Sculpting a nanobody against a DinB family protein

The target is a DinB family protein: MKTIIRMMDHMYWANARLFAVLHATADVNYDIIKLMNHIAAAEQVWLTRLEGKSSAHITIWESNDIASLGARLQENERQYKRYINELTEAQLDDQIQYQSQNGTAFQSSIGEILMHVALHGQYHRGQINRALRESSDNPISVDYIMFSRIDS

The starting nanobody, numbered sequentially along the chain like the target: QVQLQQSGGGLVQAGGSLRLSCAASGRTPIIFAIGWFRQAPGKEREFVGGILLFGSYTTYADSVRGRFTISRDDAKATVYLQMNSLKPEDTAVYYCATLDAFAQDVGPDGYDIWGQGTQVTVSS

Here is the predicted structure of the unmutated complex.
């Protein structure tokens, strides 16, 4: 349970760190905004599946402003914290049934889904950092090990 | 440029409570986090805890976890350190500091703008 909570804490921190940079940046590349929206949408889709609800109608919509993206990320954080707060260690092995977009049925444990959400976000944050570097900005570290040192 | 004005502090009996304030002026949207630090005489400055200005994440040093709470009031651009169950070893000068949104180091050495410091003295 502790490791999963730390991975999710990193996800919240990493999203906030990149959002803060984008919020402070005058001309944000739309590809970066699209990647951040994809992270937010995936977080929402997986939480809906964890709660036993259909995710088929979750809108993957593009945000044209940073404030809407920030609000979405903050709501996802709030919802995941609530879900995890009611979760026990034993429940990490509980199986969740869900469908892909083409209707193929899958099942995965709660623990595997939470790890996937954290790792999926980090994959795309790497792409965001590549895009930042291409605009002559320094990359913004969101590596877990950097997060682990915020209080050392 | 951001300036930090601290207030609160003073002398308190062991077991008591104090609230410190750290008010930011200037360009607050570029600040990623506010951290609290303390330095006792003859000791190195140590991290106490921090709060993100985006999201709700807070963190605390082990020595204060459960006794200290960091909160913020965005309308006043102010961060608070609520210190409960104070002990004589909490006696120190307390500092708030900013972590810039573009900072490359997110640990204690990455904090760049510091408040003037507030003395907290806890008597036994």
């Amino acid at each position: 349970m502790k490791t999963i909570i730390r991975m999710m804490d990193h996800m919240y921190w990493a999203n906030a760190r990149l959002f803060a940079v984008l919020h402070a940046t005058a001309d944000v590349n739309y590809d970066i905004i699209k990647l951040m929206n994809h992270i937010a949408a995936a977080e929402q889709v997986w939480l809906t599946r964890l709660e036993g609800k259909s995710s088929a109608h979750i809108t993957i919509w593009e945000s044209n402003d940073i404030a809407s993206l920030g609000a979405r990320l903050q709501e996802n954080e709030r919802q995941y914290k609530r879900y995890i707060n009611e979760l026990t260690e034993a429940q990490l092995d509980d199986q969740i049934q869900y469908q892909s977009q083409n209707g193929t049925a899958f099942q995965s444990s709660i623990g595997e889904i939470l790890m996937h959400v954290a790792l999926h976000g980090q994959y795309h944050r790497g792409q965001i950092n590549r895009a930042l570097r291409e605009s002559s900005d320094n990359p913004i570290s969101v590596d877990y090990i950097m997060f682990s040192r915020i209080d050392s | 440029q951001v300036q930090l004005q601290q207030s609160g502090g003073g002398l308190v009996q062991a077991g008591g409570s104090l609230r410190l304030s750290c008010a930011a002026s200037g360009r607050t949207p570029i600040i990623f986090a506010i951290g609290w630090f303390r330095q006792a005489p003859g000791k190195e400055r140590e991290f106490v805890g921090g709060i993100l200005l985006f999201g709700s994440y807070t963190t605390y040093a082990d020595s204060v976890r459960g006794r200290f709470t960091i909160s913020r009031d965005d309308a006043k651009a102010t961060v608070y350190l609520q210190m409960n169950s104070l002990k004589p070893e909490d006696t120190a000068v307390y500092y708030c500091a900013t972590l810039d949104a573009f900072a490359q180091d997110v640990g204690p050495d990455g904090y760049d703008i510091w408040g003037q410091g507030t003395q907290v003295t806890v008597s036994s």

All structures and binding changes here are computed by a model, not measured.

The first mutant is p.Tyr57Val/p.Gly107Ser. The nanobody's Tyr57, in CDR2, lies against target Asp9, Phe147 and Ile150, while Gly107, in CDR3, grazes Arg149 and Ile150. The pair yields a binder predicted to grip the target far less firmly than the starting design, which remains the running best. The model cannot place it reliably. Valine probably lacks the reach of the aromatic ring, but either substitution could be responsible.

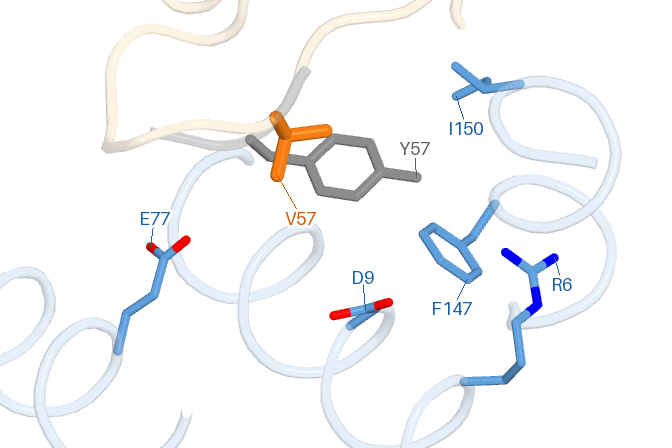
Binder p.Tyr57Val beside target Asp9, Phe147 and Ile150, with the old side chain gray, the new one orange and target residues blue. Each close-up shows one of several predicted models, with close polar atoms joined by dashes; only those that persist from model to model count as bonds in the text.

Next, p.Gly107Lys changes only that CDR3 glycine beside target Arg149 and Ile150. Upon this substitution, the complex is predicted to form far less readily, and no dependable binding mode emerges. Lysine would bring positive charge near Arg149, but since the serine mutant also suffered, the loop may simply need glycine's small size or backbone freedom.

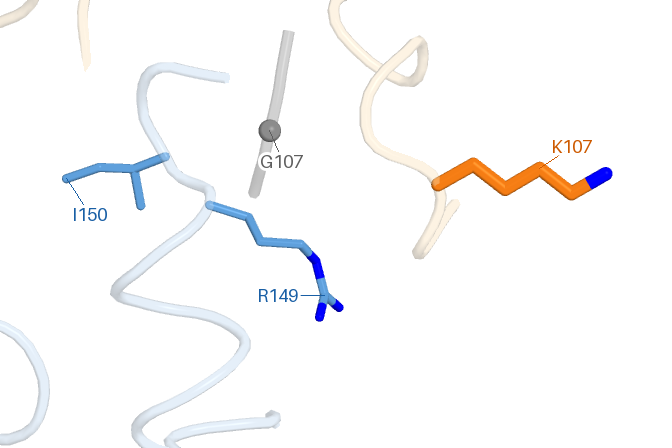
Binder p.Gly107Lys laid onto the earlier design's pose, with target Arg149 and Ile150.

In CDR2, p.Gly55Tyr replaces a glycine that brushes target Gln74 and Glu77. Our model suggests that this greatly hinders recognition of the target. The nanobody's position becomes uncertain, perhaps because a large ring does not fit so close to the target helix.

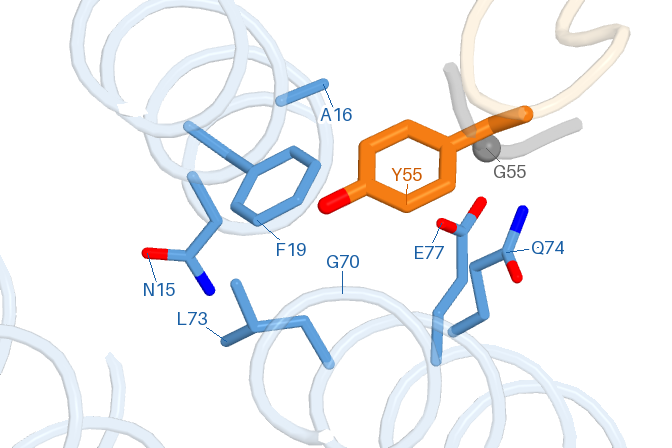
Binder p.Gly55Tyr with target residues including Phe19, Gln74 and Glu77.

The substitution p.Pro108Ser removes a CDR3 proline that rests on target Ser152. It yields a binder expected to hold the target much more loosely than the running best. There is no trustworthy structure to inspect, but proline restricts the backbone, and serine may leave the loop less well organized.

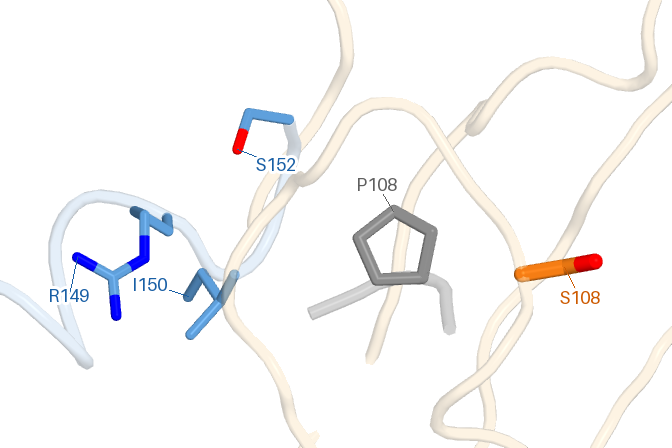
Binder p.Pro108Ser laid onto the earlier design's pose, with target Arg149, Ile150 and Ser152.

Elsewhere in CDR3, p.Ala101Val enlarges a side chain that sits against target Ala20. With it, the modelled complex forms more readily, and this mutant becomes the running best. Val101 touches both Ala20 and Val21, and binder Phe32 also reaches Ala20, although binder Ser56 loses its hydrogen bond to Lys81. The two extra methyl groups probably cover this nonpolar stretch of helix more fully.

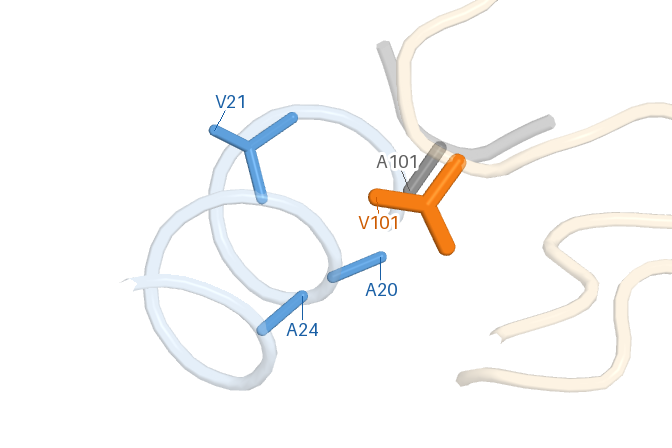
Binder p.Ala101Val with target Ala20, Val21 and Ala24.

On that background, p.Ser56Pro replaces the CDR2 serine that hydrogen bonds to target Glu77. The model suggests that recognition suffers badly, and it finds no convincing arrangement for the pair. Proline has neither a hydroxyl nor a backbone NH to offer the carboxylate, and it may also distort the loop.

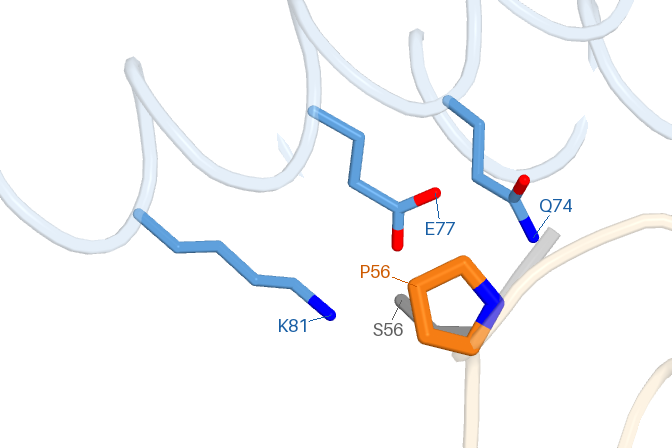
Binder p.Ser56Pro laid onto the earlier design's pose, with target Gln74, Glu77 and Lys81.

The mutant p.Ser56Lys puts a positive charge on the same partner of target Glu77. Compared to the running best, its predicted grip is far weaker, and its placement is unreliable. A salt bridge looks plausible on paper, but target Lys81 is also nearby, and lysine is probably too long to reproduce serine's close hydrogen bond.

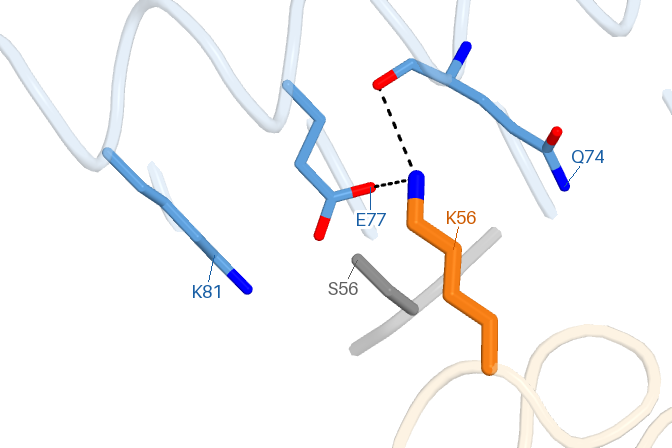
Binder p.Ser56Lys with target Gln74, Glu77 and Lys81.

With p.Gly55Asn, an amide replaces the glycine skimming target Gln74 and Glu77. The complex is predicted to form less readily. Asn55 does lean on Glu77 and hydrogen bond to it, but its neighbors shift. Binder Leu52 loses Trp13, and binder Phe54 leaves Ala20 and His23 for Ala16, Gly70 and a backbone hydrogen bond to Gln74. The new contacts apparently fail to repay that disturbance.

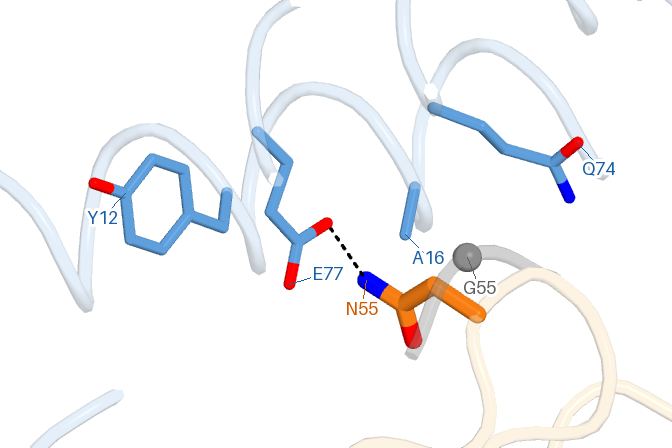
Binder p.Gly55Asn with target Tyr12, Ala16, Gln74 and Glu77.

The double mutant p.Gly55Ser/p.Phe102Arg changes that same glycine along with CDR3's Phe102, which covers target Val21 and Ala24. Our model suggests that the pair greatly enhances recognition, and both substitutions join the running best. Ser55 hydrogen bonds to Glu77, while Arg102 keeps the Val21 contact but not Ala24. Binder Ser56 regains Lys81, Ile30 picks up Ala20 and Phe54 adds Ala16, while Phe32 loses Ala20 and Ala103 loses its backbone hydrogen bond to Arg17. Serine may be small enough to reach Glu77 without displacing the loop, but neither substitution is tested alone, so the credit cannot be divided.

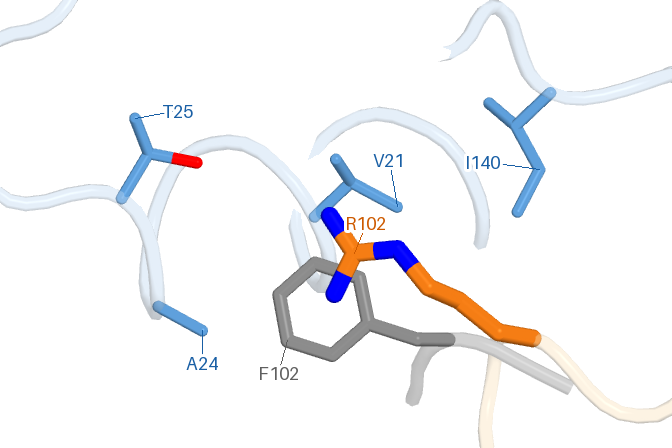
Binder p.Phe102Arg with target Val21, Ala24, Thr25 and Ile140.

In p.Arg102Leu/p.Gln104Val, two CDR3 residues turn nonpolar: Arg102, which lies against target Val21, and Gln104, which only grazes Met146. This yields a binder predicted to grip far less firmly, with no well-defined position on the target. Position 102 has already held nonpolar phenylalanine, so loss of charge alone is an unconvincing explanation, and the cause remains open.

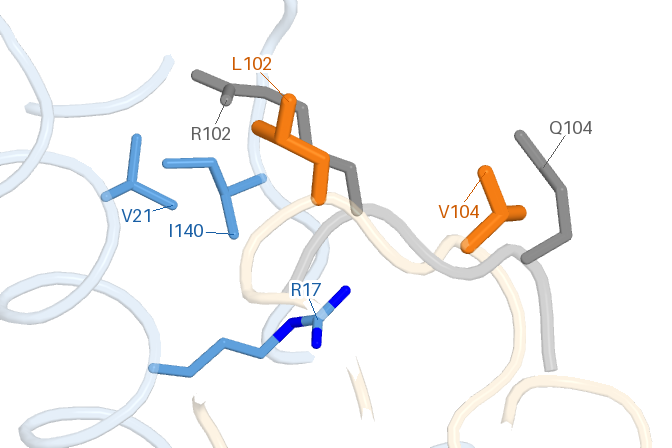
Binder p.Arg102Leu/p.Gln104Val with target Arg17, Val21 and Ile140.

Between those positions, p.Ala103Ile enlarges an alanine now in marginal contact with target Arg17. Upon this substitution, the computed complex forms much less readily, and its geometry is uncertain. The backbone here hydrogen bonded to Arg17 in earlier designs, so a bulky, branched side chain may obstruct a close approach.

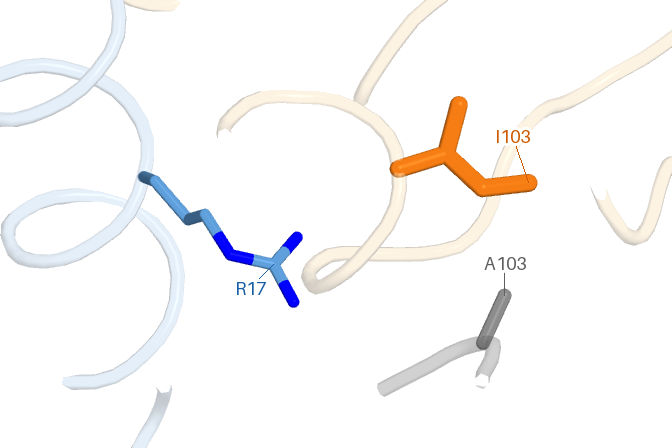
Binder p.Ala103Ile laid onto the earlier design's pose, with target Arg17.

Over in CDR1, p.Ile30Arg replaces an isoleucine nestled against target Ala20 and Ala24. The model suggests that this enhances recognition, and the mutant becomes the running best. Arg30 makes only glancing contact with Ala24. The backbone hydrogen bond to target Arg17 passes from binder Val101 to Ala103, and Val101 loses Val21. These contacts do not clearly explain the gain.

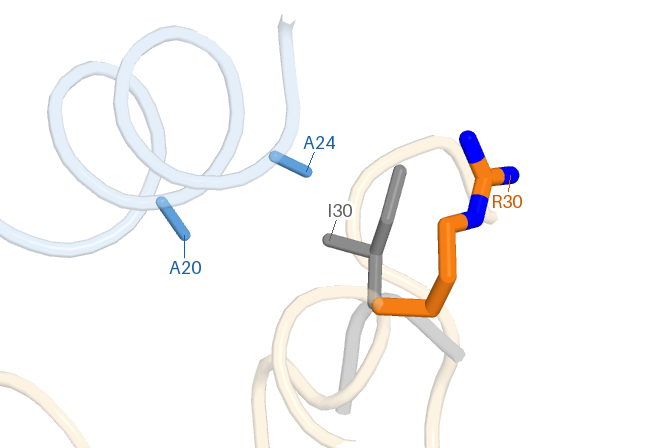
Binder p.Ile30Arg with target Ala20 and Ala24.

Also in CDR1, p.Phe32Trp enlarges the ring lying across target Trp13, Ala16 and Arg17. The resulting binder is expected to grip less firmly than the running best. Trp32 keeps all three partners and adds Ala20, so lost contacts are not the explanation. The larger ring may fit less comfortably in a space that phenylalanine already fills.

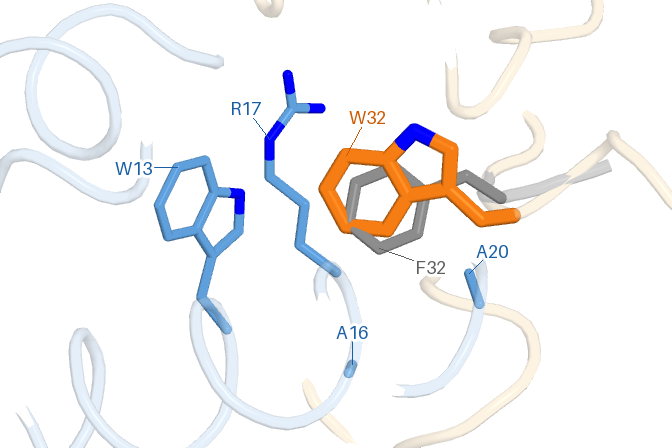
Binder p.Phe32Trp with target Trp13, Ala16, Arg17 and Ala20.

The mutant p.Pro108Gly removes the CDR3 proline ring, which now rests on target Asp151 and Ser152. The complex is predicted to form less readily. Gly108 makes a backbone-to-backbone hydrogen bond with Ser152, and binder Arg102 bonds to the backbone of Asn138, but binder Thr59 loses its hydrogen bond to Asp151. As with serine, the likely cost is proline's rigidity and contact surface.

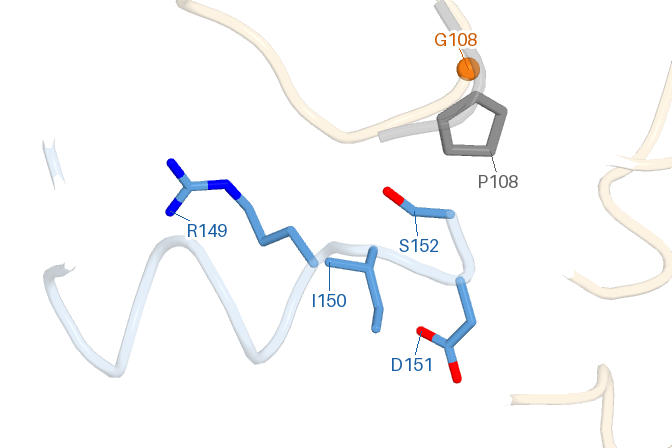
Binder p.Pro108Gly with target Arg149, Ile150, Asp151 and Ser152.

Back in CDR2, p.Ser56Gly strips a serine that bonds to target Glu77 and Lys81 through its side chain and to Glu77 through its backbone. Our model suggests that this severely hinders recognition. Gly56 has no lasting contact, binder Ser55 loses Glu77, and binder Phe54 slides from Ala20 and His23 toward Gly70, Leu73 and Gln74. Together with the proline and lysine results, this suggests that the small hydroxyl side chain anchors the loop.

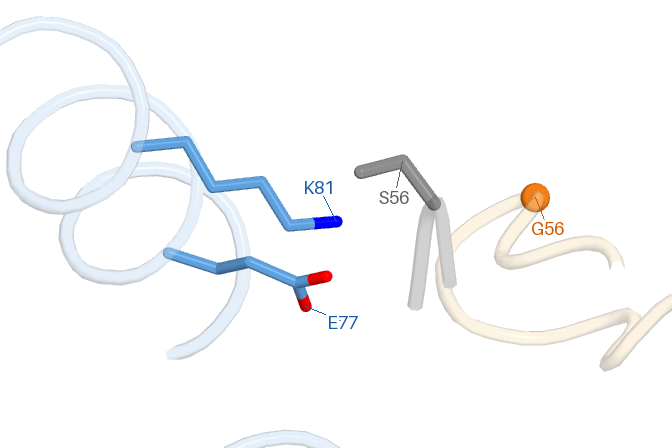
Binder p.Ser56Gly with target Glu77 and Lys81.

The pair p.Ser55Asp/p.Ser56Asp replaces both serines bonded to target Glu77, the second of which also holds Lys81. It yields a binder with a weaker predicted grip than the running best. Asp55 presses against the like-charged Glu77, and Asp56 finds no stable partner. Binder Phe54 makes the same slide as in p.Ser56Gly, and Leu52 loses Trp13. Repulsion and lost hydrogen bonds probably both contribute, though the two substitutions cannot be separated.

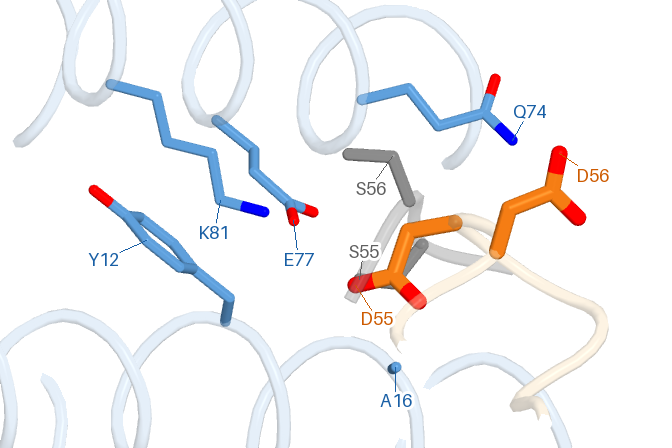
Binder p.Ser55Asp/p.Ser56Asp with target residues including Gln74, Glu77 and Lys81.

The best design overall carries p.Ile30Arg/p.Gly55Ser/p.Ala101Val/p.Phe102Arg. It is predicted to bind far better than the starting nanobody, and its interface is modelled with confidence.

Its sequence is: QVQLQQSGGGLVQAGGSLRLSCAASGRTPRIFAIGWFRQAPGKEREFVGGILLFSSYTTYADSVRGRFTISRDDAKATVYLQMNSLKPEDTAVYYCATLDVRAQDVGPDGYDIWGQGTQVTVSS

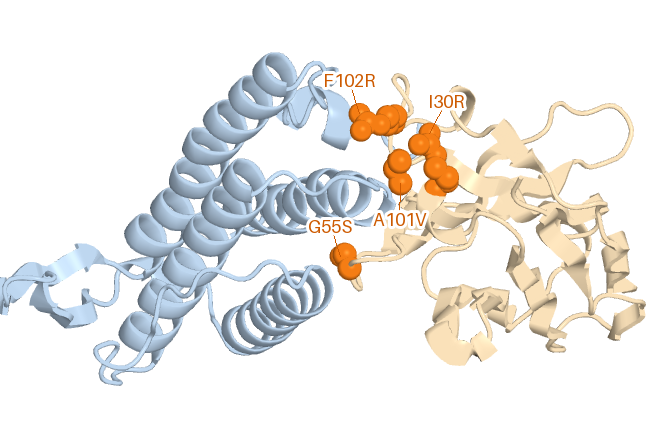
The final complex, with the target pale blue, the binder pale orange and the side chains that differ from the start as orange spheres.

For this target, the predictions favor well-fitted nonpolar cover along the helix from Trp13 to Ala24, supplied by binder Phe32, Leu52, Phe54 and Val101. Valine outdoes alanine at 101, whereas tryptophan at 32 falls short of phenylalanine. At target Glu77 and Lys81, they favor small, neutral hydrogen bonders: Ser56 above all, with Ser55 beside it. Near the target's C-terminal end, binder Tyr57 and Val106 cover Phe147, Met146 and Ile150, Thr59 bonds to Asp151, and Pro108 rests on Asp151 and Ser152. Of these, only the proline is tested on its own.

The predictions also favor keeping the binder small at Ala103, whose backbone bonds to target Arg17, and at Gly107. Arginine suits position 30 for unclear reasons, and is supported at 102, where it ends up against target Ile140, only alongside Ser55. They argue against bulk at 55, 103 and 107, charge at 55 and 56, and a looser backbone at 108. An added contact is not enough on its own, particularly when it comes with Phe54 moving off target Ala20 and His23.